User: I have a 93-residue minibinder designed against an aegerolysin from Enhydrobacter aerosaccus, and I want to learn what makes it better or worse. The sequences come first, and the target's may be only one domain of the protein.
Target: MTAPVAFADDWADFELHNGSNFTIVSFTTNEGDGWSSNWLGRDRLEPGAAIEMRFSDRKGPCDVQFRVTASDGYKYEYTGNFCRIQNLYVYDKSIKWD
Starting binder: MNLETLEDLLKRLGNGRAGSISKKDLDAFSRAIRKKYPDAKIARIRLKNRSRLAIQVRRERDLSDVLEEFGVYYEEDEEGDERSYYIDVDLNQ

Here is the predicted structure of the unmutated complex.
């Protein structure tokens, strides 16, 4: 019988695609325990680039708040199902995923 | 198991011979870290031909002693109640 562990194998890598005209300077998450530090550190994601990310927290919920900050100060804040998301696409005023 | 796996991965990172760290090795590293520091959050970040591990712990944790003991190069940042460590992992070499 496959208990909650069924979702642990579904936490595969996802790609964050910068389809916006601005550099992405921050990506943070909140699994219910407060906002994380910037996962990108000093890395920046230029327009047209992509970055692969993998979270190693298999105990948390699938629905996780995330926040993307662009170089012009614009902030995207959404809740996504990171057990299923394989791609996040950042556009100038929205984020879409599949 | 846990400490030995963490020590083995740290030795590889510190020796500059990290170029063959697999996804499986990164997952094992993450599990070993979380067993020792249950509050740790770990992500792998891959941009083009380089990868970094991001390790975020509460500010009272001090991974620098362990990382420096094994000669691991890292960037450290402190933000609010968290301390973050960023370790370059060369998966293309």
């Amino acid at each position: 019988m496959t208990a909650p562990v069924a979702f642990a194998d579904d936490w595969a890598d996802f790609e964050l695609h910068n389809g916006s005209n601005f550099t992405i300077v921050s990506f943070t998450t909140n699994e219910g325990d407060g906002w994380s530090s910037n996962w990108l550190g000093r890395d920046r994601l230029e327009p047209g680039a992509a970055i692969e990310m993998r979270f190693s927290d298999r105990k948390g919920p699938c629905d996780v708040q995330f926040r993307v900050t662009a170089s012009d100060g614009y902030k995207y804040e959404y809740t996504g199902n990171f057990c299923r998301i394989q791609n996040l696409y950042v556009y100038d005023k929205s984020i879409k995923w599949d | 198991m846990n400490l030995e796996t963490l020590e083995d991965l740290l030795k590889r990172l510190g020796n500059g011979r990290a170029g063959s760290i697999s996804k499986k090795d990164l997952d094992a590293f993450s599990r070993a870290i979380r067993k020792k520091y249950p509050d740790a959050k770990i992500a792998r970040i891959r941009l083009k031909n380089r990868s970094r591990l991001a390790i975020q712990v509460r500010r009272e944790r001090d991974l620098s002693d362990v990382l420096e003991e094994f000669g691991v190069y890292y960037e450290e940042d402190e933000e609010g109640d968290e301390r973050s460590y960023y370790i370059d992992v060369d998966l293309n070499q």
How does the starting design sit on the target?

Advisor: Whatever we call a binding effect here is a computed prediction, and so are the structures; nothing has been measured. In the model, the binder's strand 1 runs beside the target strand that holds I51 to F55. Backbone H-bonds link binder I42 to target S56, R44 to R54 and R46 to E52. Between them, K41 forms a salt bridge with the target's D33 and lies against W39, while I45 packs on W39 and I51. From helix 2, K23 pairs with D13 and D27 with R54. On strand 2, R50 and R52 both pair with D43, and Q56 H-bonds to the backbone of S37. E79, E82 and Y86, on strands 3 and 4, meet the loop around S37, N38 and G41.

User: Trial 1 is R46H, in the middle of strand 1. Is it an improvement or a regression?

Advisor: An improvement, by prediction, so R46H is carried forward and becomes the reference. R46 had a salt bridge with the target's E52, along with side-chain packing and a backbone H-bond. H46 keeps the packing and the backbone H-bond but loses the salt bridge. Binder K23 now pairs with E52 instead, which may cover the loss. I45 gives up its contacts with W39 and I51, so the contacts don't fully explain the gain.

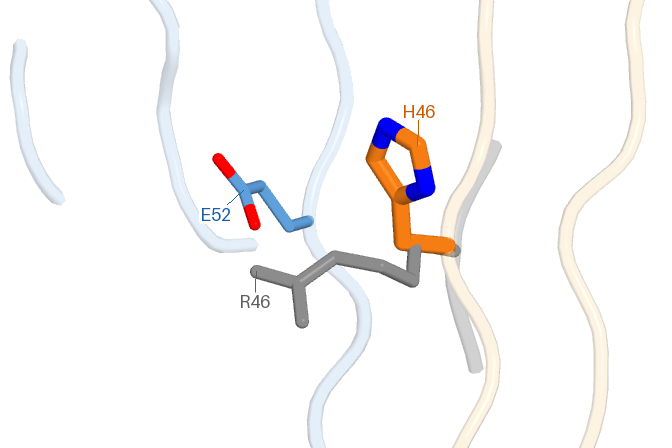
R46H beside the target's E52, with the old side chain in gray, the new one in orange and target residues in blue. In every panel, a dashed line is a polar contact in that particular model; the text counts only contacts that most of the models share.

User: Trial 2 puts R44E on strand 1, two residues before H46. Which way does affinity shift?

Advisor: Neither way; predicted affinity is about the same, and the reference stays as it was. In the reference, R44 forms a salt bridge with the target's D13 and packs on R54, though two like charges sit close together there. E44 drops D13 and forms a salt bridge with R54 instead, keeping the packing and the backbone H-bond. K23 loses its salt bridge with E52 and ends up near R54, another like-charge pair. My inference is an even trade: one charge pairing replaces another.

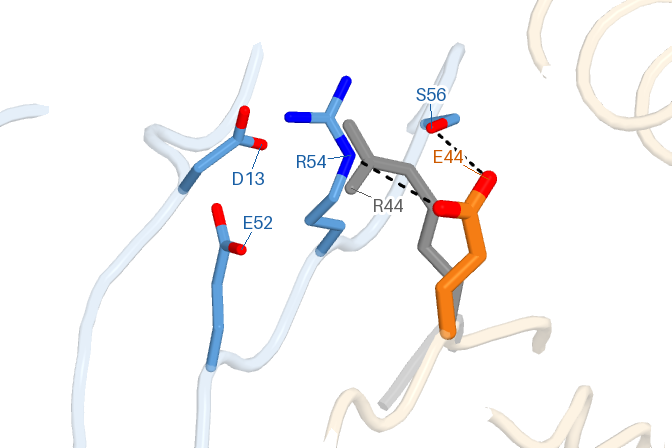
R44E, drawn with the target's D13, E52, R54 and S56.

User: Trial 3 is R50F on strand 2. Positive, negative or null for affinity?

Advisor: Strongly negative, most likely, so the reference stands. R50 forms a salt bridge with the target's D43. With F50, the model no longer finds a placement it trusts, so there are no new contacts to read. A likely reason is that phenylalanine has no charge to offer D43.

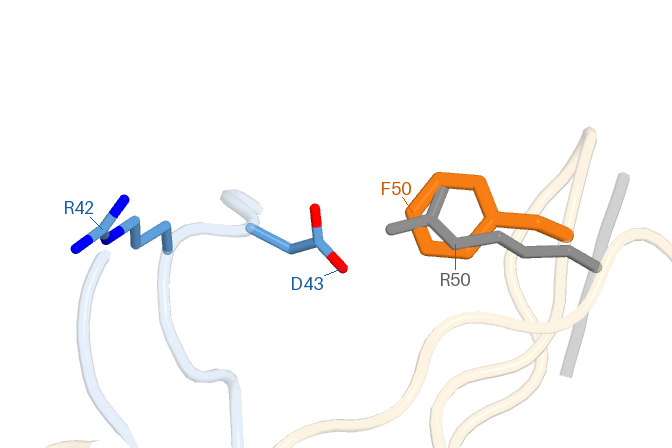
R50F near the target's R42 and D43.

User: Trial 4 is K41A, near the start of strand 1. Would it give me a better binder than the reference?

Advisor: No, a much worse one is predicted, and K41 stays. That lysine does two jobs in the reference: its charge pairs with the target's D33, and its long chain packs on W39. With A41, the predicted complex loses its confident arrangement. Alanine has neither the charge nor the length, which probably accounts for much of the drop.

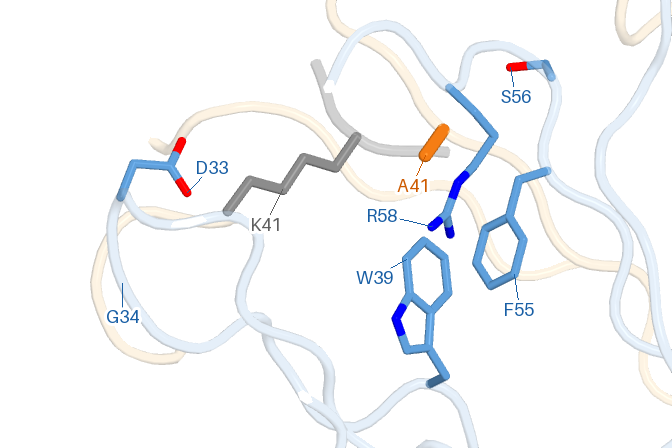
K41A, with the target's D33, G34, W39, F55, S56 and R58 drawn.

User: Trial 5 makes two changes together, R52K on strand 2 and E79D on strand 3. Can the pair out-bind the reference?

Advisor: No, the prediction is roughly a tie, and neither change is carried forward. R52 has a salt bridge with the target's D43. K52 keeps that and adds an H-bond to the backbone of L40. E79 packs on S37, whereas the shorter D79 hardly reaches it. One side gains a little contact and the other loses a little, which may be why they balance, but the trial can't separate the two effects.

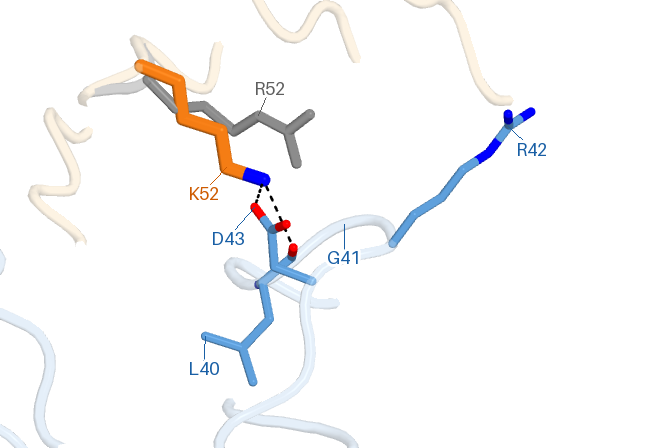
R52K, one of the two changes in this trial, with the target's L40, G41, R42 and D43.

User: Trial 6 goes back to position 44 with R44L. Good idea or bad idea for binding?

Advisor: A bad idea, as modelled: binding is expected to drop, though not collapse. The reference keeps R44. L44 still makes the backbone H-bond with the target's R54, but the salt bridge with D13 and the packing on R54 are gone. Glutamate held level here and leucine does not, so the likely problem is an uncharged side chain among charged neighbors.

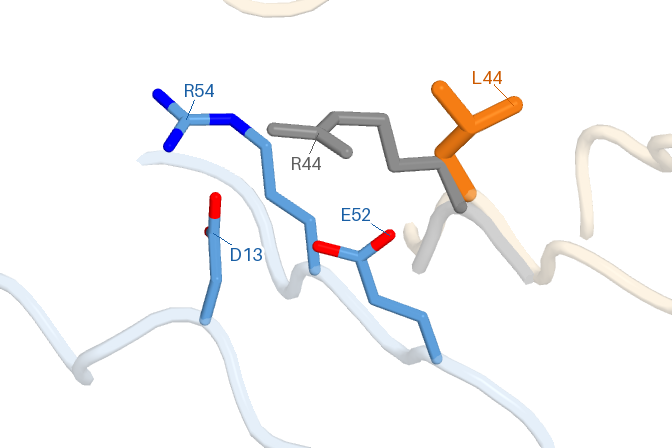
R44L beside the target's D13, E52 and R54.

User: Trial 7 is K41H. Is it an improvement or a regression?

Advisor: A large regression, by prediction, and K41 is kept. The reference lysine pairs with D33 and packs on W39 of the target. With H41, no dependable binding arrangement emerges, so its own contacts can't be described. Histidine is shorter than lysine and mostly uncharged at neutral pH, so it is probably a poor stand-in for a side chain that needs both reach and charge.

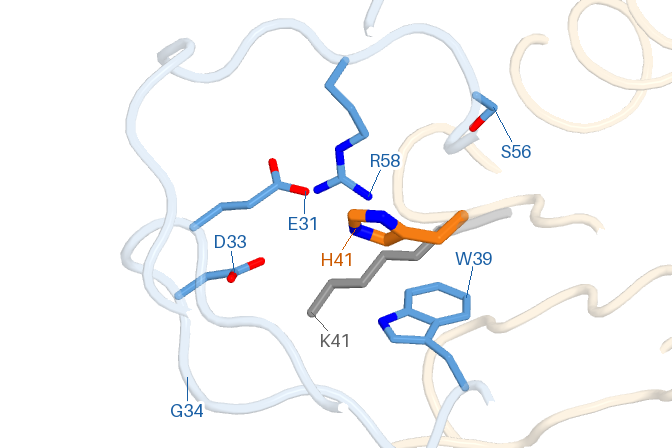
K41H laid onto the earlier design's pose, with the target's E31, D33, G34, W39, S56 and R58.

User: Trial 8 is Q56F, on strand 2. In which direction does affinity move?

Advisor: Sharply downward, according to the prediction, and Q56 stays in the reference. Q56 uses its side chain to H-bond to the backbone of the target's S37, and it also packs on S37 and W39. With F56, the model can't place the complex with confidence. An aromatic ring might seem a natural partner for W39, but phenylalanine can't make the H-bond that glutamine makes, and that is the likeliest cost.

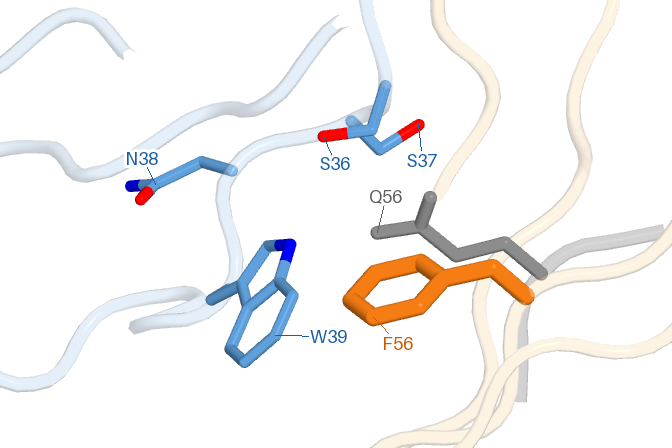
Q56F facing the target's S36, S37, N38 and W39.

User: Trial 9 combines I42M and R44M, both on strand 1. Positive, negative or null?

Advisor: Negative, most likely, so neither change is kept. I42 shares a backbone H-bond with the target's S56, and that is lost; M42 only grazes W39 and F55. M44 keeps its backbone H-bond with R54 but loses R44's salt bridge with D13 and its packing on R54. Helix 2 shifts too: K23 loses E52 and D27 loses its salt bridge with R54, while L26 and D27 pick up contacts at S56 and D57. The lost charge pairs may explain the drop, but the trial can't divide the blame between the two methionines.

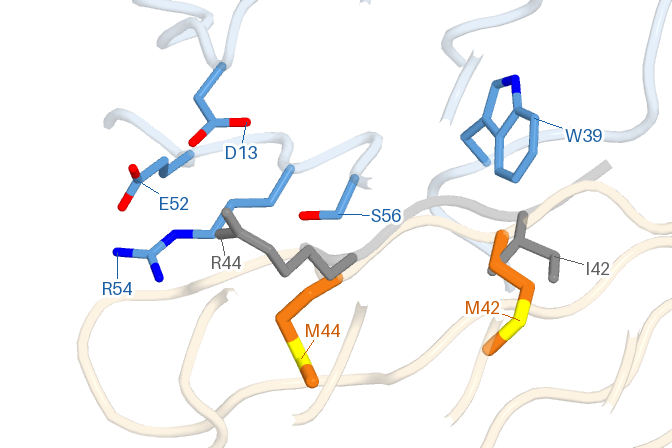
I42M and R44M, with the target's D13, W39, E52, R54 and S56.

User: Trial 10 is R52Q on strand 2. Would that be a better binder than the reference?

Advisor: No, a far worse one is predicted, and R52 stays. The reference arginine forms a salt bridge with the target's D43. Once Q52 replaces it, the predicted interface is no longer trustworthy. Glutamine is polar but carries no charge, so it can't form that salt bridge, which is probably what hurts.

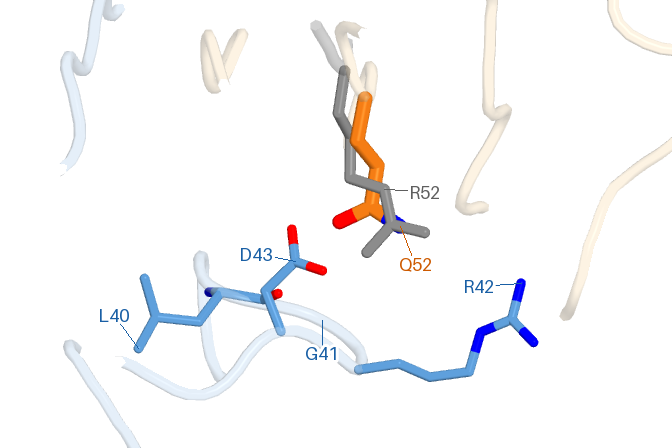
R52Q near the target's L40, G41, R42 and D43.

User: Trial 11 pairs R44E with H46R, which puts the original arginine back at 46. Can this version out-bind the reference?

Advisor: No, it comes out about level in the prediction, and the reference keeps R44 and H46. E44 forms a salt bridge with the target's R54, as it did in trial 2. R46 regains its salt bridge with E52 but also sits close to R54, where like charges meet. K23 moves to D13 and packs on R54, and D27 H-bonds to the backbone of D57. The charge pairs are rearranged without a clear net gain, which fits a tie.

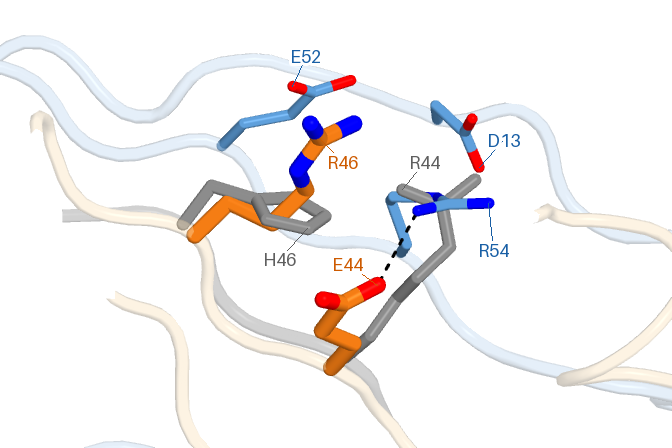
R44E and H46R, with the target's D13, E52 and R54.

User: Trial 12 combines K41Y with E79L on strand 3. Good idea or bad idea?

Advisor: A bad idea; predicted binding falls a long way, and both original residues stay. K41 pairs with the target's D33 and packs on W39, while E79 packs on S37. With Y41 and L79 together, the model offers no reliable pose. Tyrosine can't supply lysine's positive charge, which fits the other losses at position 41. The share due to E79L is unknown, because it isn't tested alone.

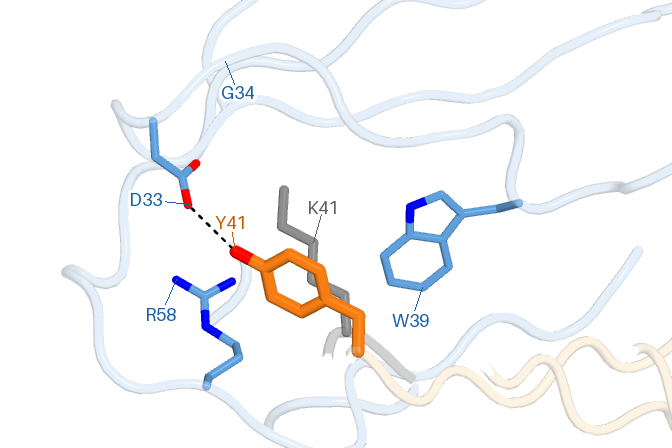
K41Y, one of the two changes in this trial, near the target's D33, G34, W39 and R58.

User: Trial 13 is R50H. Is it an improvement or a regression?

Advisor: A regression, by prediction, though milder than R50F. The reference keeps R50. H50 makes only faint contact with the target's D43, where R50 had a salt bridge. Two more salt bridges disappear, K23 with E52 and R44 with D13, while I45 gains packing on I51. Histidine's shorter reach and weaker charge probably explain the loss at D43.

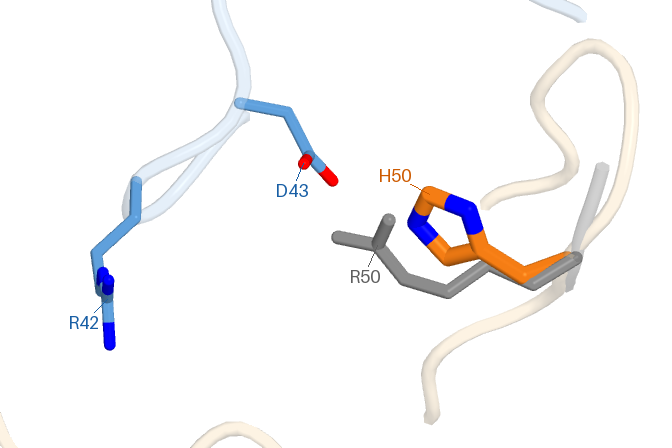
R50H beside the target's R42 and D43.

User: Trial 14 is I45A, in strand 1. Which way does affinity go?

Advisor: Steeply downward, in the model's view, and I45 remains. In the reference, its side chain packs on the target's M53. With A45, the complex has no well-defined predicted pose. Alanine is much smaller, so it probably leaves this greasy contact largely unfilled.

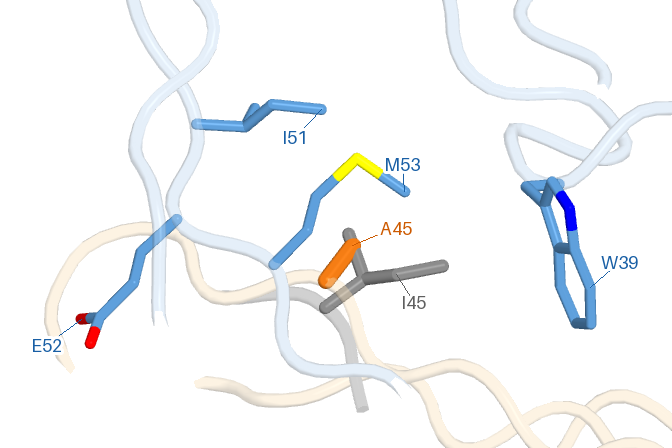
I45A laid onto the earlier design's pose, with the target's W39, I51, E52 and M53.

User: Trial 15 is E82I, on strand 4. Positive, negative or null for affinity?

Advisor: Positive, most likely, so E82I joins R46H in the reference. E82 makes H-bonds to the target's S37, to both its backbone and its side chain. I82 gives those up and packs on S36 instead, and E79 loses its packing on S37. On a count of contacts this looks like a loss, so they don't explain the gain. One possibility is that isoleucine avoids the cost of burying a charge.

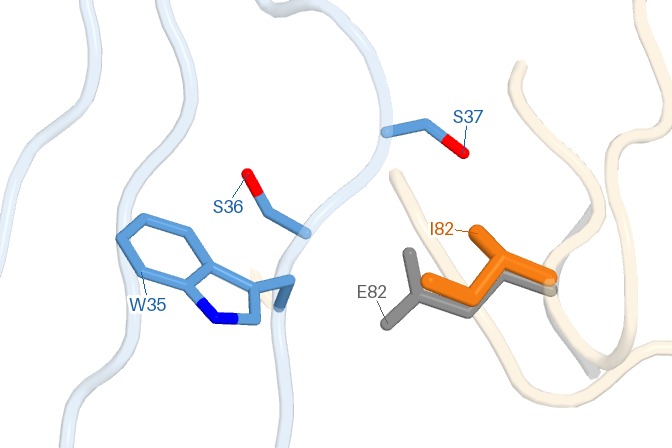
E82I beside the target's W35, S36 and S37.

User: Trial 16 brings back R52K, this time with Y86F on strand 4. Would the pair give me a better binder than the reference?

Advisor: Yes, a better binder is predicted, and both changes are carried forward. K52 keeps R52's salt bridge with the target's D43 and adds an H-bond to the backbone of L40. Y86 had an H-bond to the backbone of N38 and packed on G41; F86 keeps only the packing. The extra H-bond from K52 may help, but R52K came out level when paired with E79D, so the credit can't be assigned to either change.

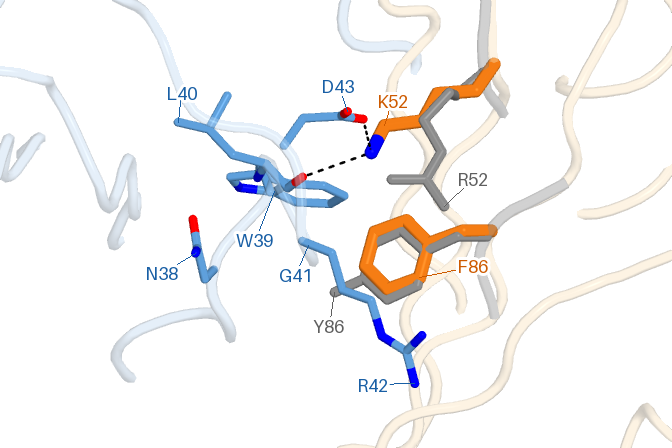
R52K and Y86F, with the target's N38, W39, L40, G41, R42 and D43.

User: Where does that leave the design?

Advisor: The best design is now the start plus R46H, E82I, R52K and Y86F, and it is predicted to bind far better than the start. Its modelled interface is confident, though whether it really binds is unknown.
Final binder: MNLETLEDLLKRLGNGRAGSISKKDLDAFSRAIRKKYPDAKIARIHLKNRSKLAIQVRRERDLSDVLEEFGVYYEEDEEGDIRSYFIDVDLNQ

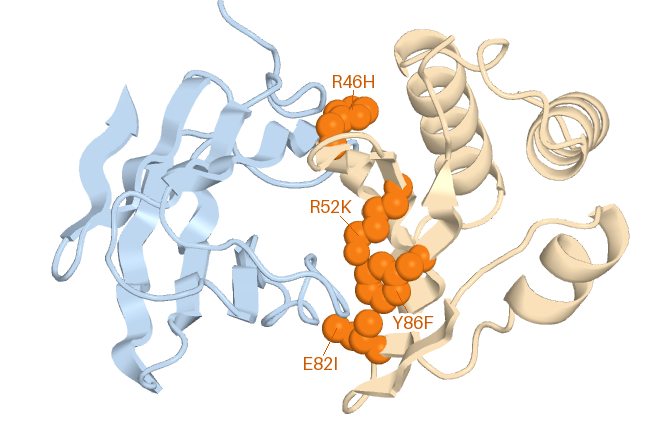
The whole final complex, with the target in pale blue, the binder in pale orange and the side chains that differ from the start as orange spheres.

User: So what does this target want from a binder?

Advisor: The predictions favor a strand laid along the target's I51 to F55, with the right side chains around it. Position 41 needs lysine, to pair with D33 and lie along W39; alanine and histidine both fail there, as does tyrosine alongside E79L. Position 45 needs a bulky greasy residue such as isoleucine, since alanine is too small.

D43 wants positive charge from strand 2. Arginine is the best residue tried at 50, where histidine is worse and phenylalanine much worse. At 52, arginine and lysine both serve, but uncharged glutamine does not. Position 56 favors glutamine, which reaches the backbone of S37, over phenylalanine.

Position 44 tolerates either charge, because D13 and R54 offer partners of both signs. Leucine is worse there, and so is methionine when paired with I42M. At 46, histidine is favored over arginine in the starting design, but that edge doesn't show once 44 is glutamate.

Near S36 and S37, isoleucine at 82 is favored over glutamate, even though it makes fewer H-bonds. Phenylalanine at 86 is promising but tested only together with R52K. The main things to avoid are removing the positive charges that face D33 and D43, and trading Q56's H-bond for an aromatic ring.